Nanobody recognition of a phage ABA sandwich domain protein

A tryptophan on a helix, with a methionine close by, was the most distinctive residue of the site on this target, a phage ABA sandwich domain-containing protein from Comamonas. Strands and loops rich in aspartate made up much of the remaining surface.

Target sequence: MTDRELLEAAAKSMGFKDFSFTDMRGWGEARYGLSEGICADELDDYWNPLVDGNAALNLAVVHGMEVSFHHGLGQALAVVPGHSRGRGEYWQAGKPMEATRRAIVRAAAAIQQAKEAQ

Starting nanobody: QVQLVESGGGSVQPGESLRLSCQASGRPVSKFDMAWYRQAPGKQRELVARIARVGEPGYGDSAWGRFTISRDNTRNTVYLQMTSLNVEDTAVYYCNGRRSGSSSSEPPEEYWGRGTQVTVSS

Modelled complex:
Amino acid sequence: MTDRELLEAAAKSMGFKDFSFTDMRGWGEARYGLSEGICADELDDYWNPLVDGNAALNLAVVHGMEVSFHHGLGQALAVVPGHSRGRGEYWQAGKPMEATRRAIVRAAAAIQQAKEAQ
Amino acid sequence: QVQLVESGGGSVQPGESLRLSCQASGRPVSKFDMAWYRQAPGKQRELVARIARVGEPGYGDSAWGRFTISRDNTRNTVYLQMTSLNVEDTAVYYCNGRRSGSSSSEPPEEYWGRGTQVTVSS
């Protein structure tokens, strides 16, 4: 899944209605604003748990995720109770906070995909 | 089915101000990322200002510090307040509205107005 597809699935999992995605990175000359994220009537600003730690934490809380860290492997793992598999991200070449946010978003997207497949 | 109609253009002297309006119909402006673009003769169209559904507005380098974009959802209208105009601001100004679908696999919606002429001359 692309980052946009992950964010859209995660937004659906939060119950955001009539949302859209905005990518300000393509504006080149813009002097201000968040570069990309989900916009919805329920929100005051862009929503992007891939880059915003507070948004990622809220996503994990809403879904009751168990987040664990395997420092010997350089892995963050996000699990939703009642699902057979968690979502893991490795940070050996990257930053552990980015990996953690991505694991959380991927776990939320997987819940939403499983729900839509029914 | 969305229509965008610009107004408020005209001829002014350097240093003067104008307020452009973009009246939308068919759908609420609150559901779109809205923008003003301009195109001078023989030049590429350029972004002037953008106001997304949420967050703070963004401005192109030519507009920074002089122009302000705003949105009035009750009037379904987007404005461009232009101050300290100079001859380089002479162009046709276009209103633009964009909205992504519910998935990146669906085409985005994009609408353009027909434009309003702004002429700055001494």

Residues are numbered sequentially along each chain, without an antibody numbering scheme, and every edit was to the nanobody. All structures and effects were computed rather than measured, each effect resting on how a model rated the interface. Each mutant was built on the running best and compared with it.

1. The first edit was arginine 50 to proline, in CDR2, where the arginine lay against the target's Met24 and Trp27. Predicted binding was essentially unchanged, and the starting design remained the running best. Proline kept only the Trp27 contact, while nanobody Arg53 reached target Ala40 and nanobody Ser104 hydrogen-bonded to target Lys12. A long, charged side chain seemed dispensable here.

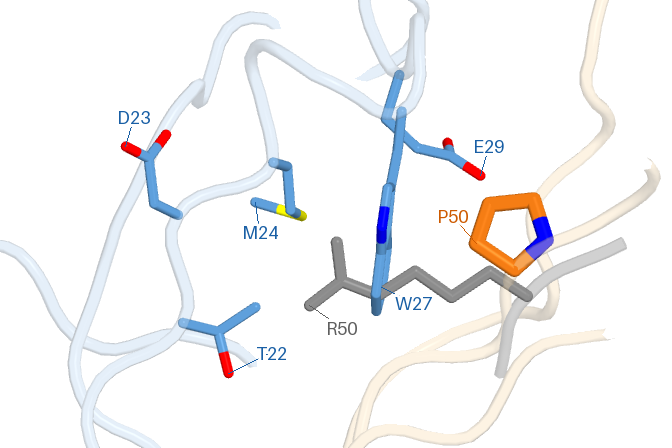
Arginine 50 to proline near target Met24 and Trp27, with the old side chain gray, the new one orange and target residues blue. Here and below, any dashes link polar atoms that lie close in one sampled model; the text counts only contacts that most of the models share.

2. Glycine 55 to phenylalanine was paired with serine 104 to lysine. The glycine had grazed the target's Asp44, Asp45 and Tyr46, and the serine its Glu5 and Glu8. This mutant scored far below the running best. No reliable complex was predicted, so although a ring may have crowded the CDR2 loop, neither edit could be singled out.

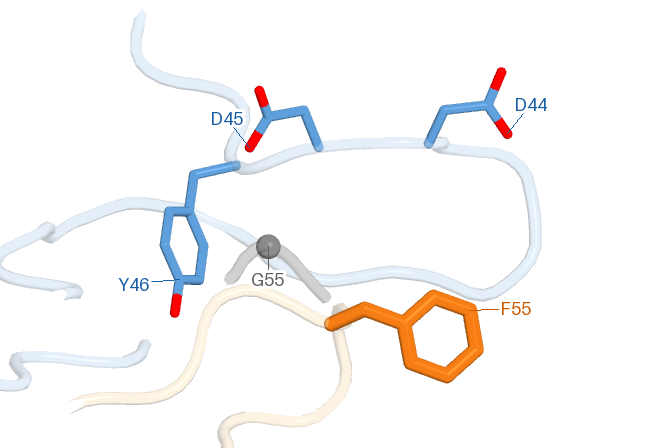
Glycine 55 to phenylalanine beside target Asp44, Asp45 and Tyr46.

3. Serine 100 to aspartate and serine 102 to asparagine were made together in CDR3. Ser100 had rested on target Phe21 and hydrogen-bonded to its backbone, whereas Ser102 only brushed target Glu8. Predicted binding was improved, and both edits entered the running best. Asp100 formed a salt bridge with target Arg4 and used its backbone to hydrogen-bond to Arg4 and the Phe21 backbone. Asn102 settled against target Phe19, whose backbone gained a hydrogen bond from nanobody Arg99. Pairing a carboxylate with Arg4 plausibly helped, although this mutant could not divide the credit.

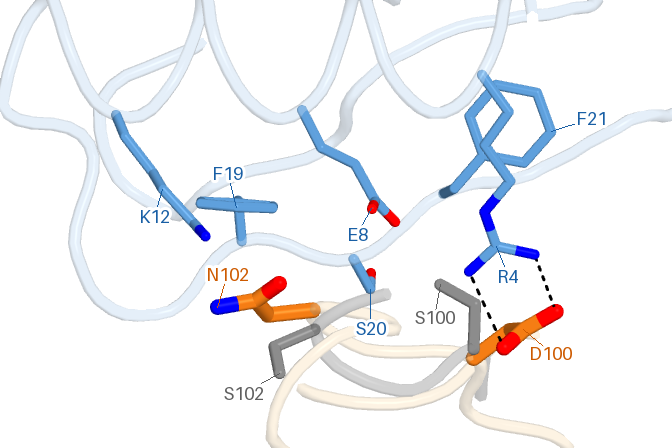
Serine 100 to aspartate and serine 102 to asparagine, with target Arg4, Phe19 and Phe21.

4. Arginine 53 to tyrosine replaced a well-connected CDR2 residue. The arginine formed a salt bridge with target Asp41, lay against Cys39, and hydrogen-bonded to Ser20 and the backbones of Asp18 and Cys39. The edit was predicted to impair binding severely. The model found no convincing placement for the nanobody, probably because a neutral phenol cannot reproduce the charge and spread of hydrogen-bond donors of a guanidinium group.

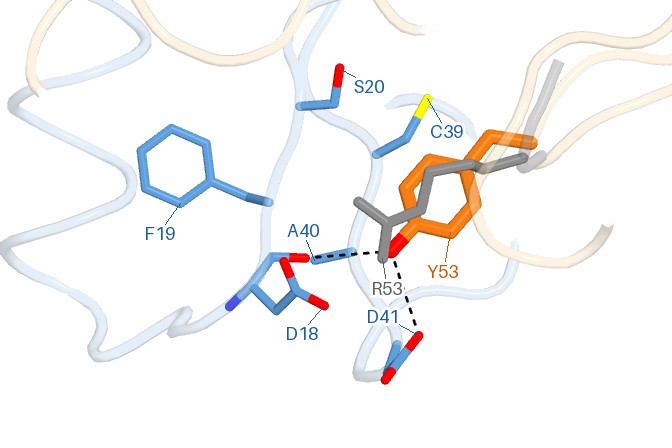
Arginine 53 to tyrosine among target Asp18, Ser20, Cys39 and Asp41.

5. Glycine 55 to tyrosine came with aspartate 100 to tyrosine. The glycine sat at the edge of the target's Asp44 to Tyr46 stretch, while the aspartate engaged its Arg4 and Phe21. Predicted binding was greatly reduced, with no dependable structure to inspect. Loss of the charge facing Arg4 and added bulk in CDR2 were both possible causes.

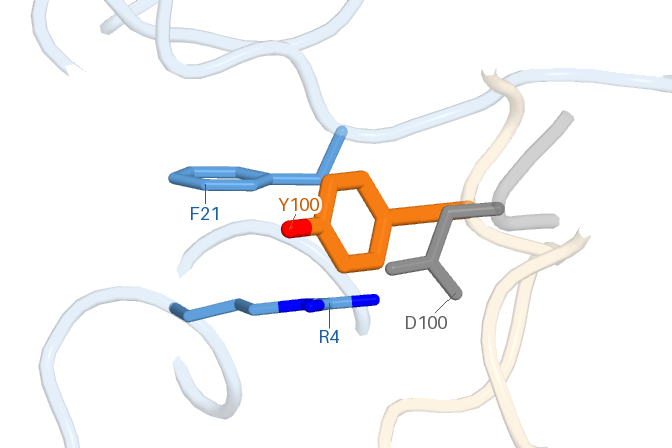
Aspartate 100 to tyrosine near target Arg4 and Phe21.

6. This mutant combined glycine 55 to lysine with asparagine 102 to threonine, altering the slight contact with target Asp44, Asp45 and Tyr46 and the packing against target Phe19. It scored well below the running best, and its binding geometry was uncertain. A lysine near aspartates might seem complementary, but any such attraction did not offset the cost of one or both edits.

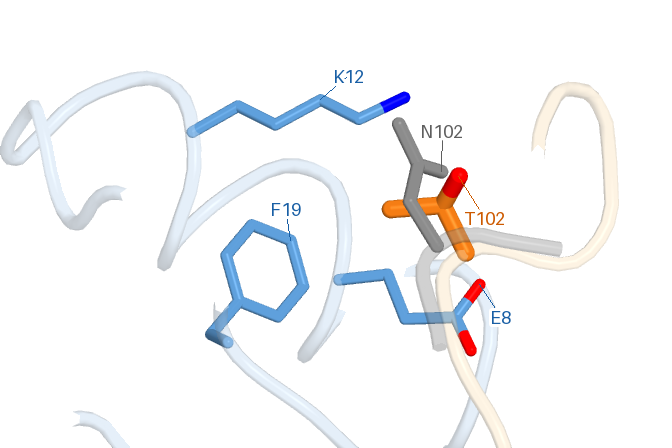
Asparagine 102 to threonine, with target Glu8, Lys12 and Phe19.

7. Valine 54 to arginine changed a CDR2 side chain nestled against the target's Cys39, Asp44, Asp45 and Tyr46. A large reduction in predicted binding followed, and no credible complex emerged. Despite the nearby acids, this spot probably suited a compact nonpolar group better than a long, charged one.

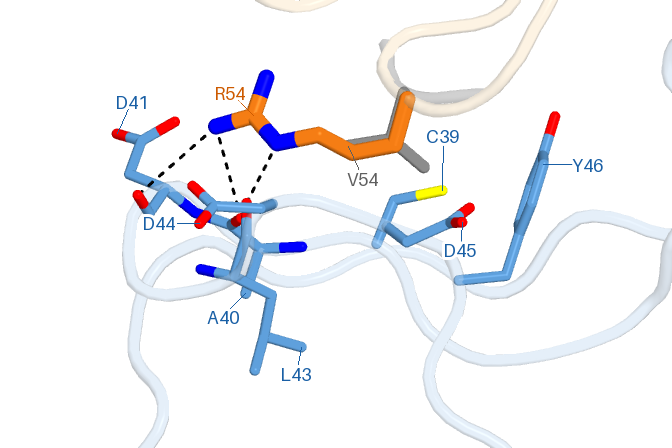
Valine 54 to arginine against target Cys39, Asp44, Asp45 and Tyr46.

8. In CDR3, arginine 99 to serine shortened a residue that made a salt bridge with target Asp18, hydrogen-bonded to the Phe19 backbone and leaned on Ser20. The edit was predicted to impair binding heavily. The nanobody could not be positioned with confidence, but serine presumably lacked both the reach and the charge to maintain those links.

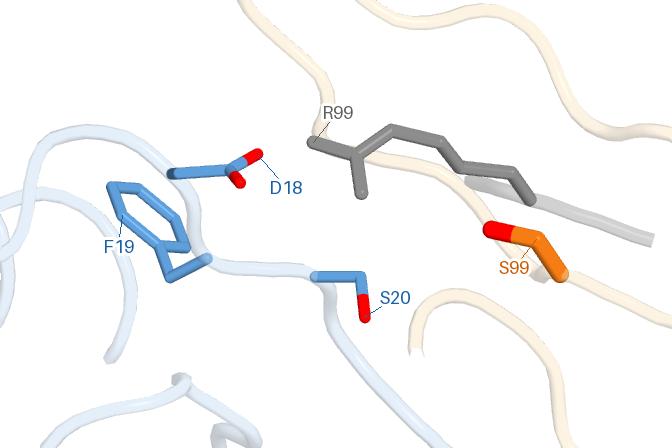
Arginine 99 to serine beside target Asp18, Phe19 and Ser20.

9. Glycine 55 to alanine accompanied arginine 99 to threonine. The glycine lay just within reach of target Asp44, Asp45 and Tyr46, and the arginine held Asp18, Phe19 and Ser20. Predicted binding was sharply reduced, leaving no trustworthy complex. Given the result with serine, losing Arg99 could have sufficed, so the effect of the alanine remained unknown.

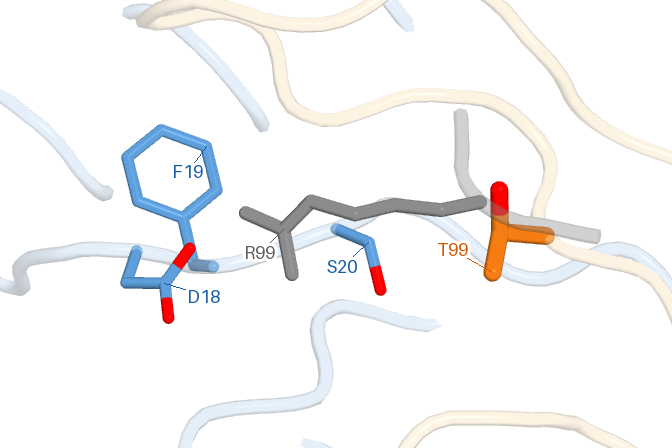
Arginine 99 to threonine beside target Asp18, Phe19 and Ser20.

10. Arginine 50 to valine was joined by glycine 58 to asparagine, both in CDR2. The arginine contacted target Met24 and Trp27, and the glycine skimmed Glu29. The pair scored far below the running best. Val50 retained both contacts, and Asn58 met target Ala30 and hydrogen-bonded to the Arg31 backbone. In CDR3, however, Asp100 lost its Arg4 salt bridge, Arg99 lost its bond to Phe19, and the backbone bond to Phe21 passed from Asp100 to Gly101. These distant losses may have outweighed the local gains, though which edit caused them was unclear.

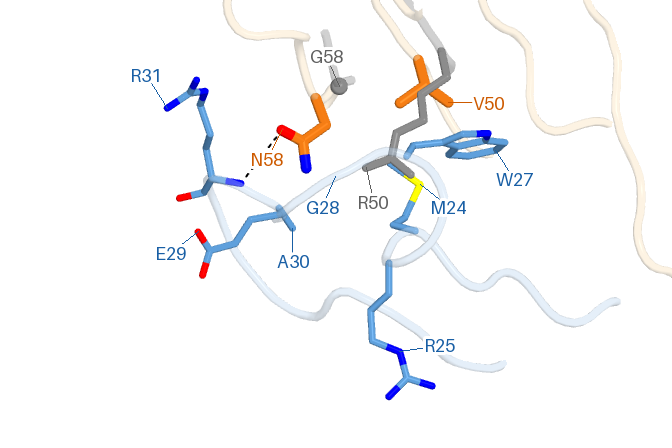
Arginine 50 to valine and glycine 58 to asparagine, with target Met24, Trp27, Ala30 and Arg31.

11. Arginine 53 to tyrosine was combined with glycine 55 to leucine. The arginine bound target Asp18, Ser20, Cys39 and Asp41, while the glycine bordered Asp44, Asp45 and Tyr46. Predicted binding was greatly reduced, and the model settled on no clear arrangement. The tyrosine had done as much alone, so this showed only that leucine did not rescue it.

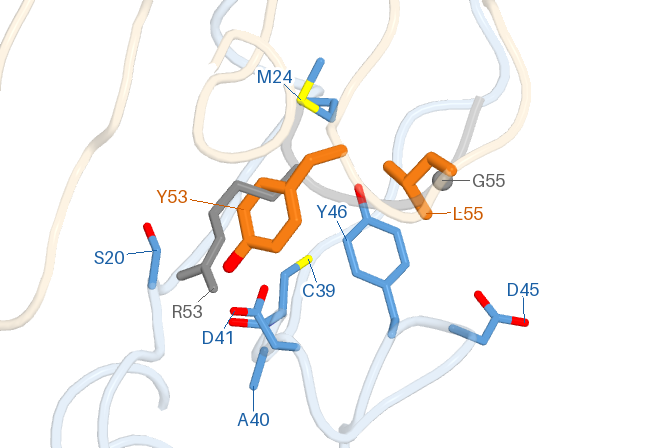
Arginine 53 to tyrosine and glycine 55 to leucine near target Cys39, Asp41, Asp45 and Tyr46.

12. Alanine 52 to histidine and aspartate 100 to leucine altered the residues facing target Tyr46 and target Arg4 and Phe21, respectively. Together they were predicted to impair binding markedly. His52 touched target Thr22, Met24 and Tyr46 and hydrogen-bonded to the last. Leu100 lay along Phe21, Thr22 and Asp23, keeping a backbone bond to Arg4 but no salt bridge. Nanobody Tyr59 and Gly101 gained backbone bonds to target Tyr32 and Phe21, but bonds from Arg53 to Cys39, Arg99 to Phe19 and Gly101 to Arg4 disappeared. The extra packing apparently came at the expense of more valuable polar contacts.

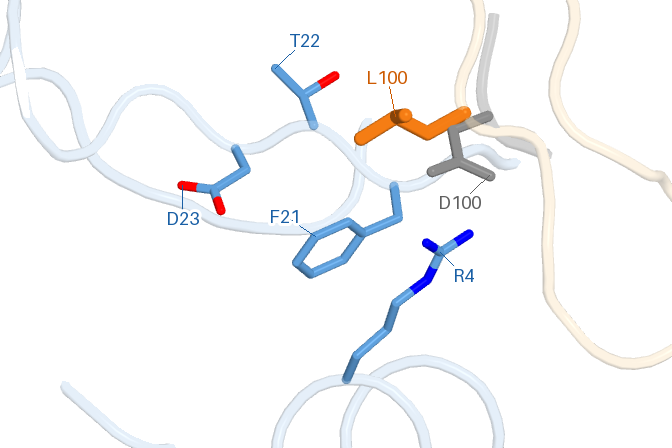
Aspartate 100 to leucine, with target Arg4, Phe21, Thr22 and Asp23.

13. Valine 54 to glycine was paired with asparagine 102 to serine. The valine fitted against target Cys39, Asp44, Asp45 and Tyr46, and the asparagine against Phe19. The mutant scored far below the running best and gave no reliable structure. Serine had been tolerated at 102 in the starting design, making the lost valine packing the likelier, though unproven, cause.

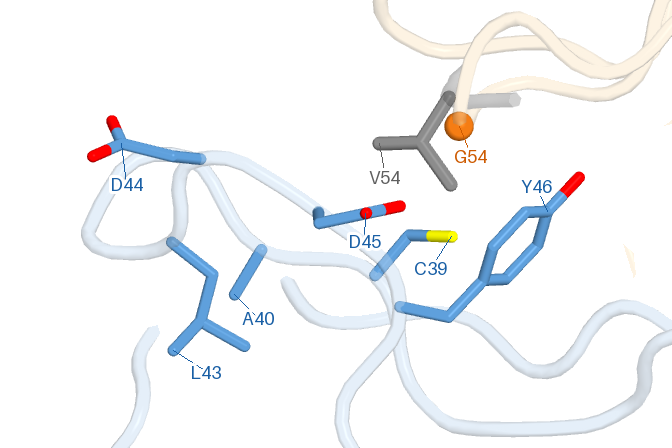
Valine 54 to glycine beside target Cys39, Asp44, Asp45 and Tyr46.

14. Arginine 50 to glycine removed the side chain lying against target Met24 and Trp27. Predicted binding was improved, and this mutant became the running best. Gly50 made little contact itself, but nanobody Arg98 now packed against Trp27, and framework Tyr37 hydrogen-bonded to the Trp27 backbone. Clearing the position probably let the tryptophan settle among other nanobody residues, room that proline and valine may not have offered.

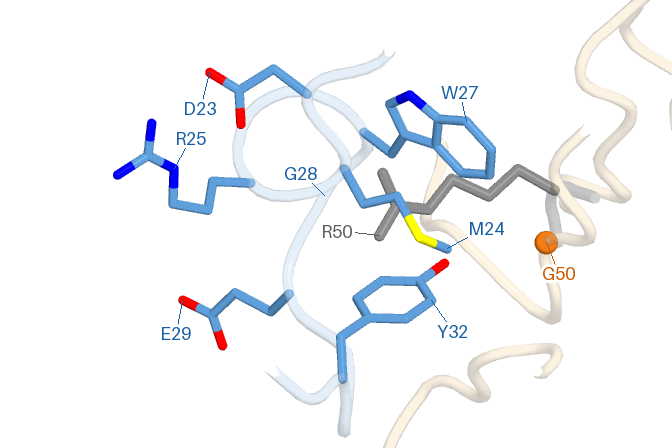
Arginine 50 to glycine near target Met24 and Trp27.

15. Alanine 52 to asparagine changed the small CDR2 residue resting on target Tyr46. Predicted binding was reduced drastically, and no plausible complex could be assigned. A larger, polar side chain may have fitted poorly against the ring, a reading consistent with the earlier histidine mutant.

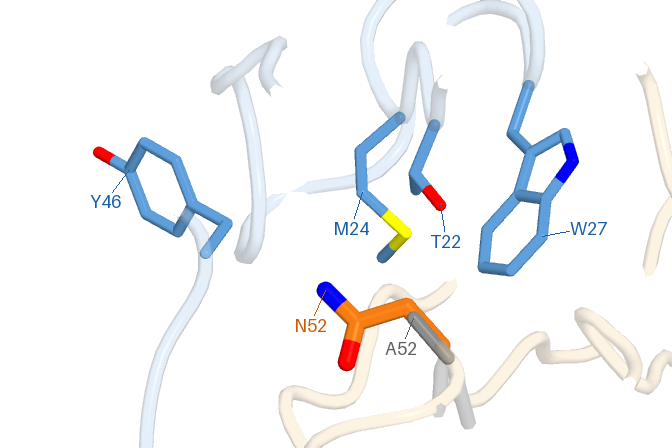
Alanine 52 to asparagine among target Thr22, Met24, Trp27 and Tyr46.

16. Aspartate 100 to glutamine replaced the salt-bridge partner of target Arg4, which also bonded through its backbone to Arg4 and Phe21. The mutant scored below the running best. Gln100 kept the backbone bond to Arg4 and lay against Phe21 and Thr22, but the salt bridge was gone. Nanobody Gly101 took over the Phe21 bond, Asn102 touched target Glu8, and Tyr37 lost its bond to Trp27. As a lone edit, this supported the inference that negative charge mattered at 100.

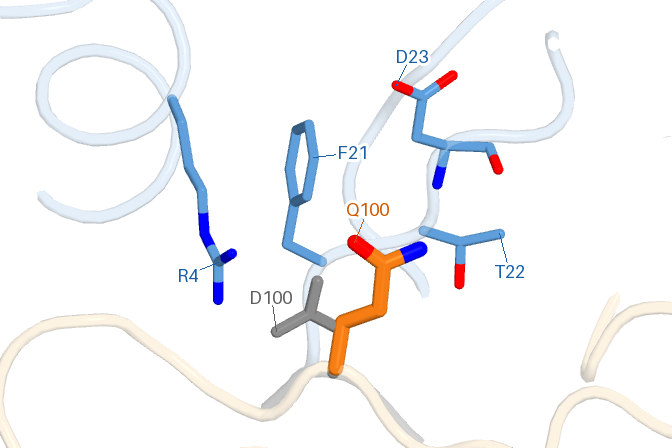
Aspartate 100 to glutamine, with target Arg4, Phe21 and Thr22.

The best design overall was mutant 14, carrying arginine 50 to glycine, serine 100 to aspartate and serine 102 to asparagine. It scored far above the starting nanobody, and its predicted interface was of moderate confidence.

Final nanobody: QVQLVESGGGSVQPGESLRLSCQASGRPVSKFDMAWYRQAPGKQRELVAGIARVGEPGYGDSAWGRFTISRDNTRNTVYLQMTSLNVEDTAVYYCNGRRDGNSSSEPPEEYWGRGTQVTVSS

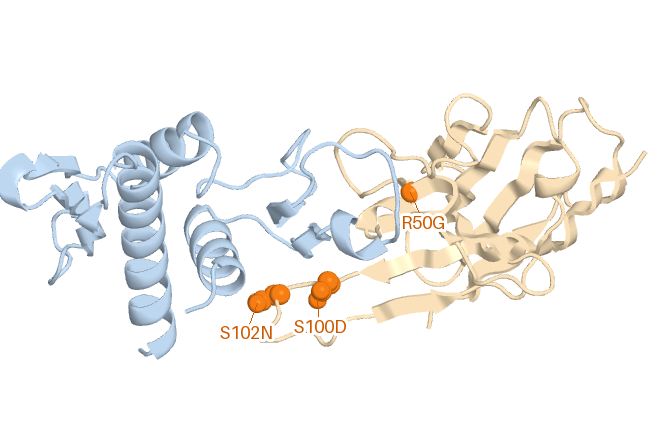
The final complex, with the target pale blue, the nanobody pale orange and side chains differing from the start as orange spheres.

Against this target, the predictions favored arginines at nanobody positions 53 and 99, facing the target's Asp41 and Asp18, and aspartate at 100, facing its Arg4. They favored compact nonpolar residues near target Tyr46, with alanine at 52 and valine at 54, and glycine at 50 to leave room for target Trp27. Asparagine at 102 suited target Phe19, although its own contribution was never isolated. Glycine at 55 was the cautious choice, since every replacement scored far lower, though always alongside another edit. The changes to avoid were removing the charges at 53, 99 or 100, enlarging 52 or 54, and adding contacts at the cost of existing salt bridges and backbone hydrogen bonds.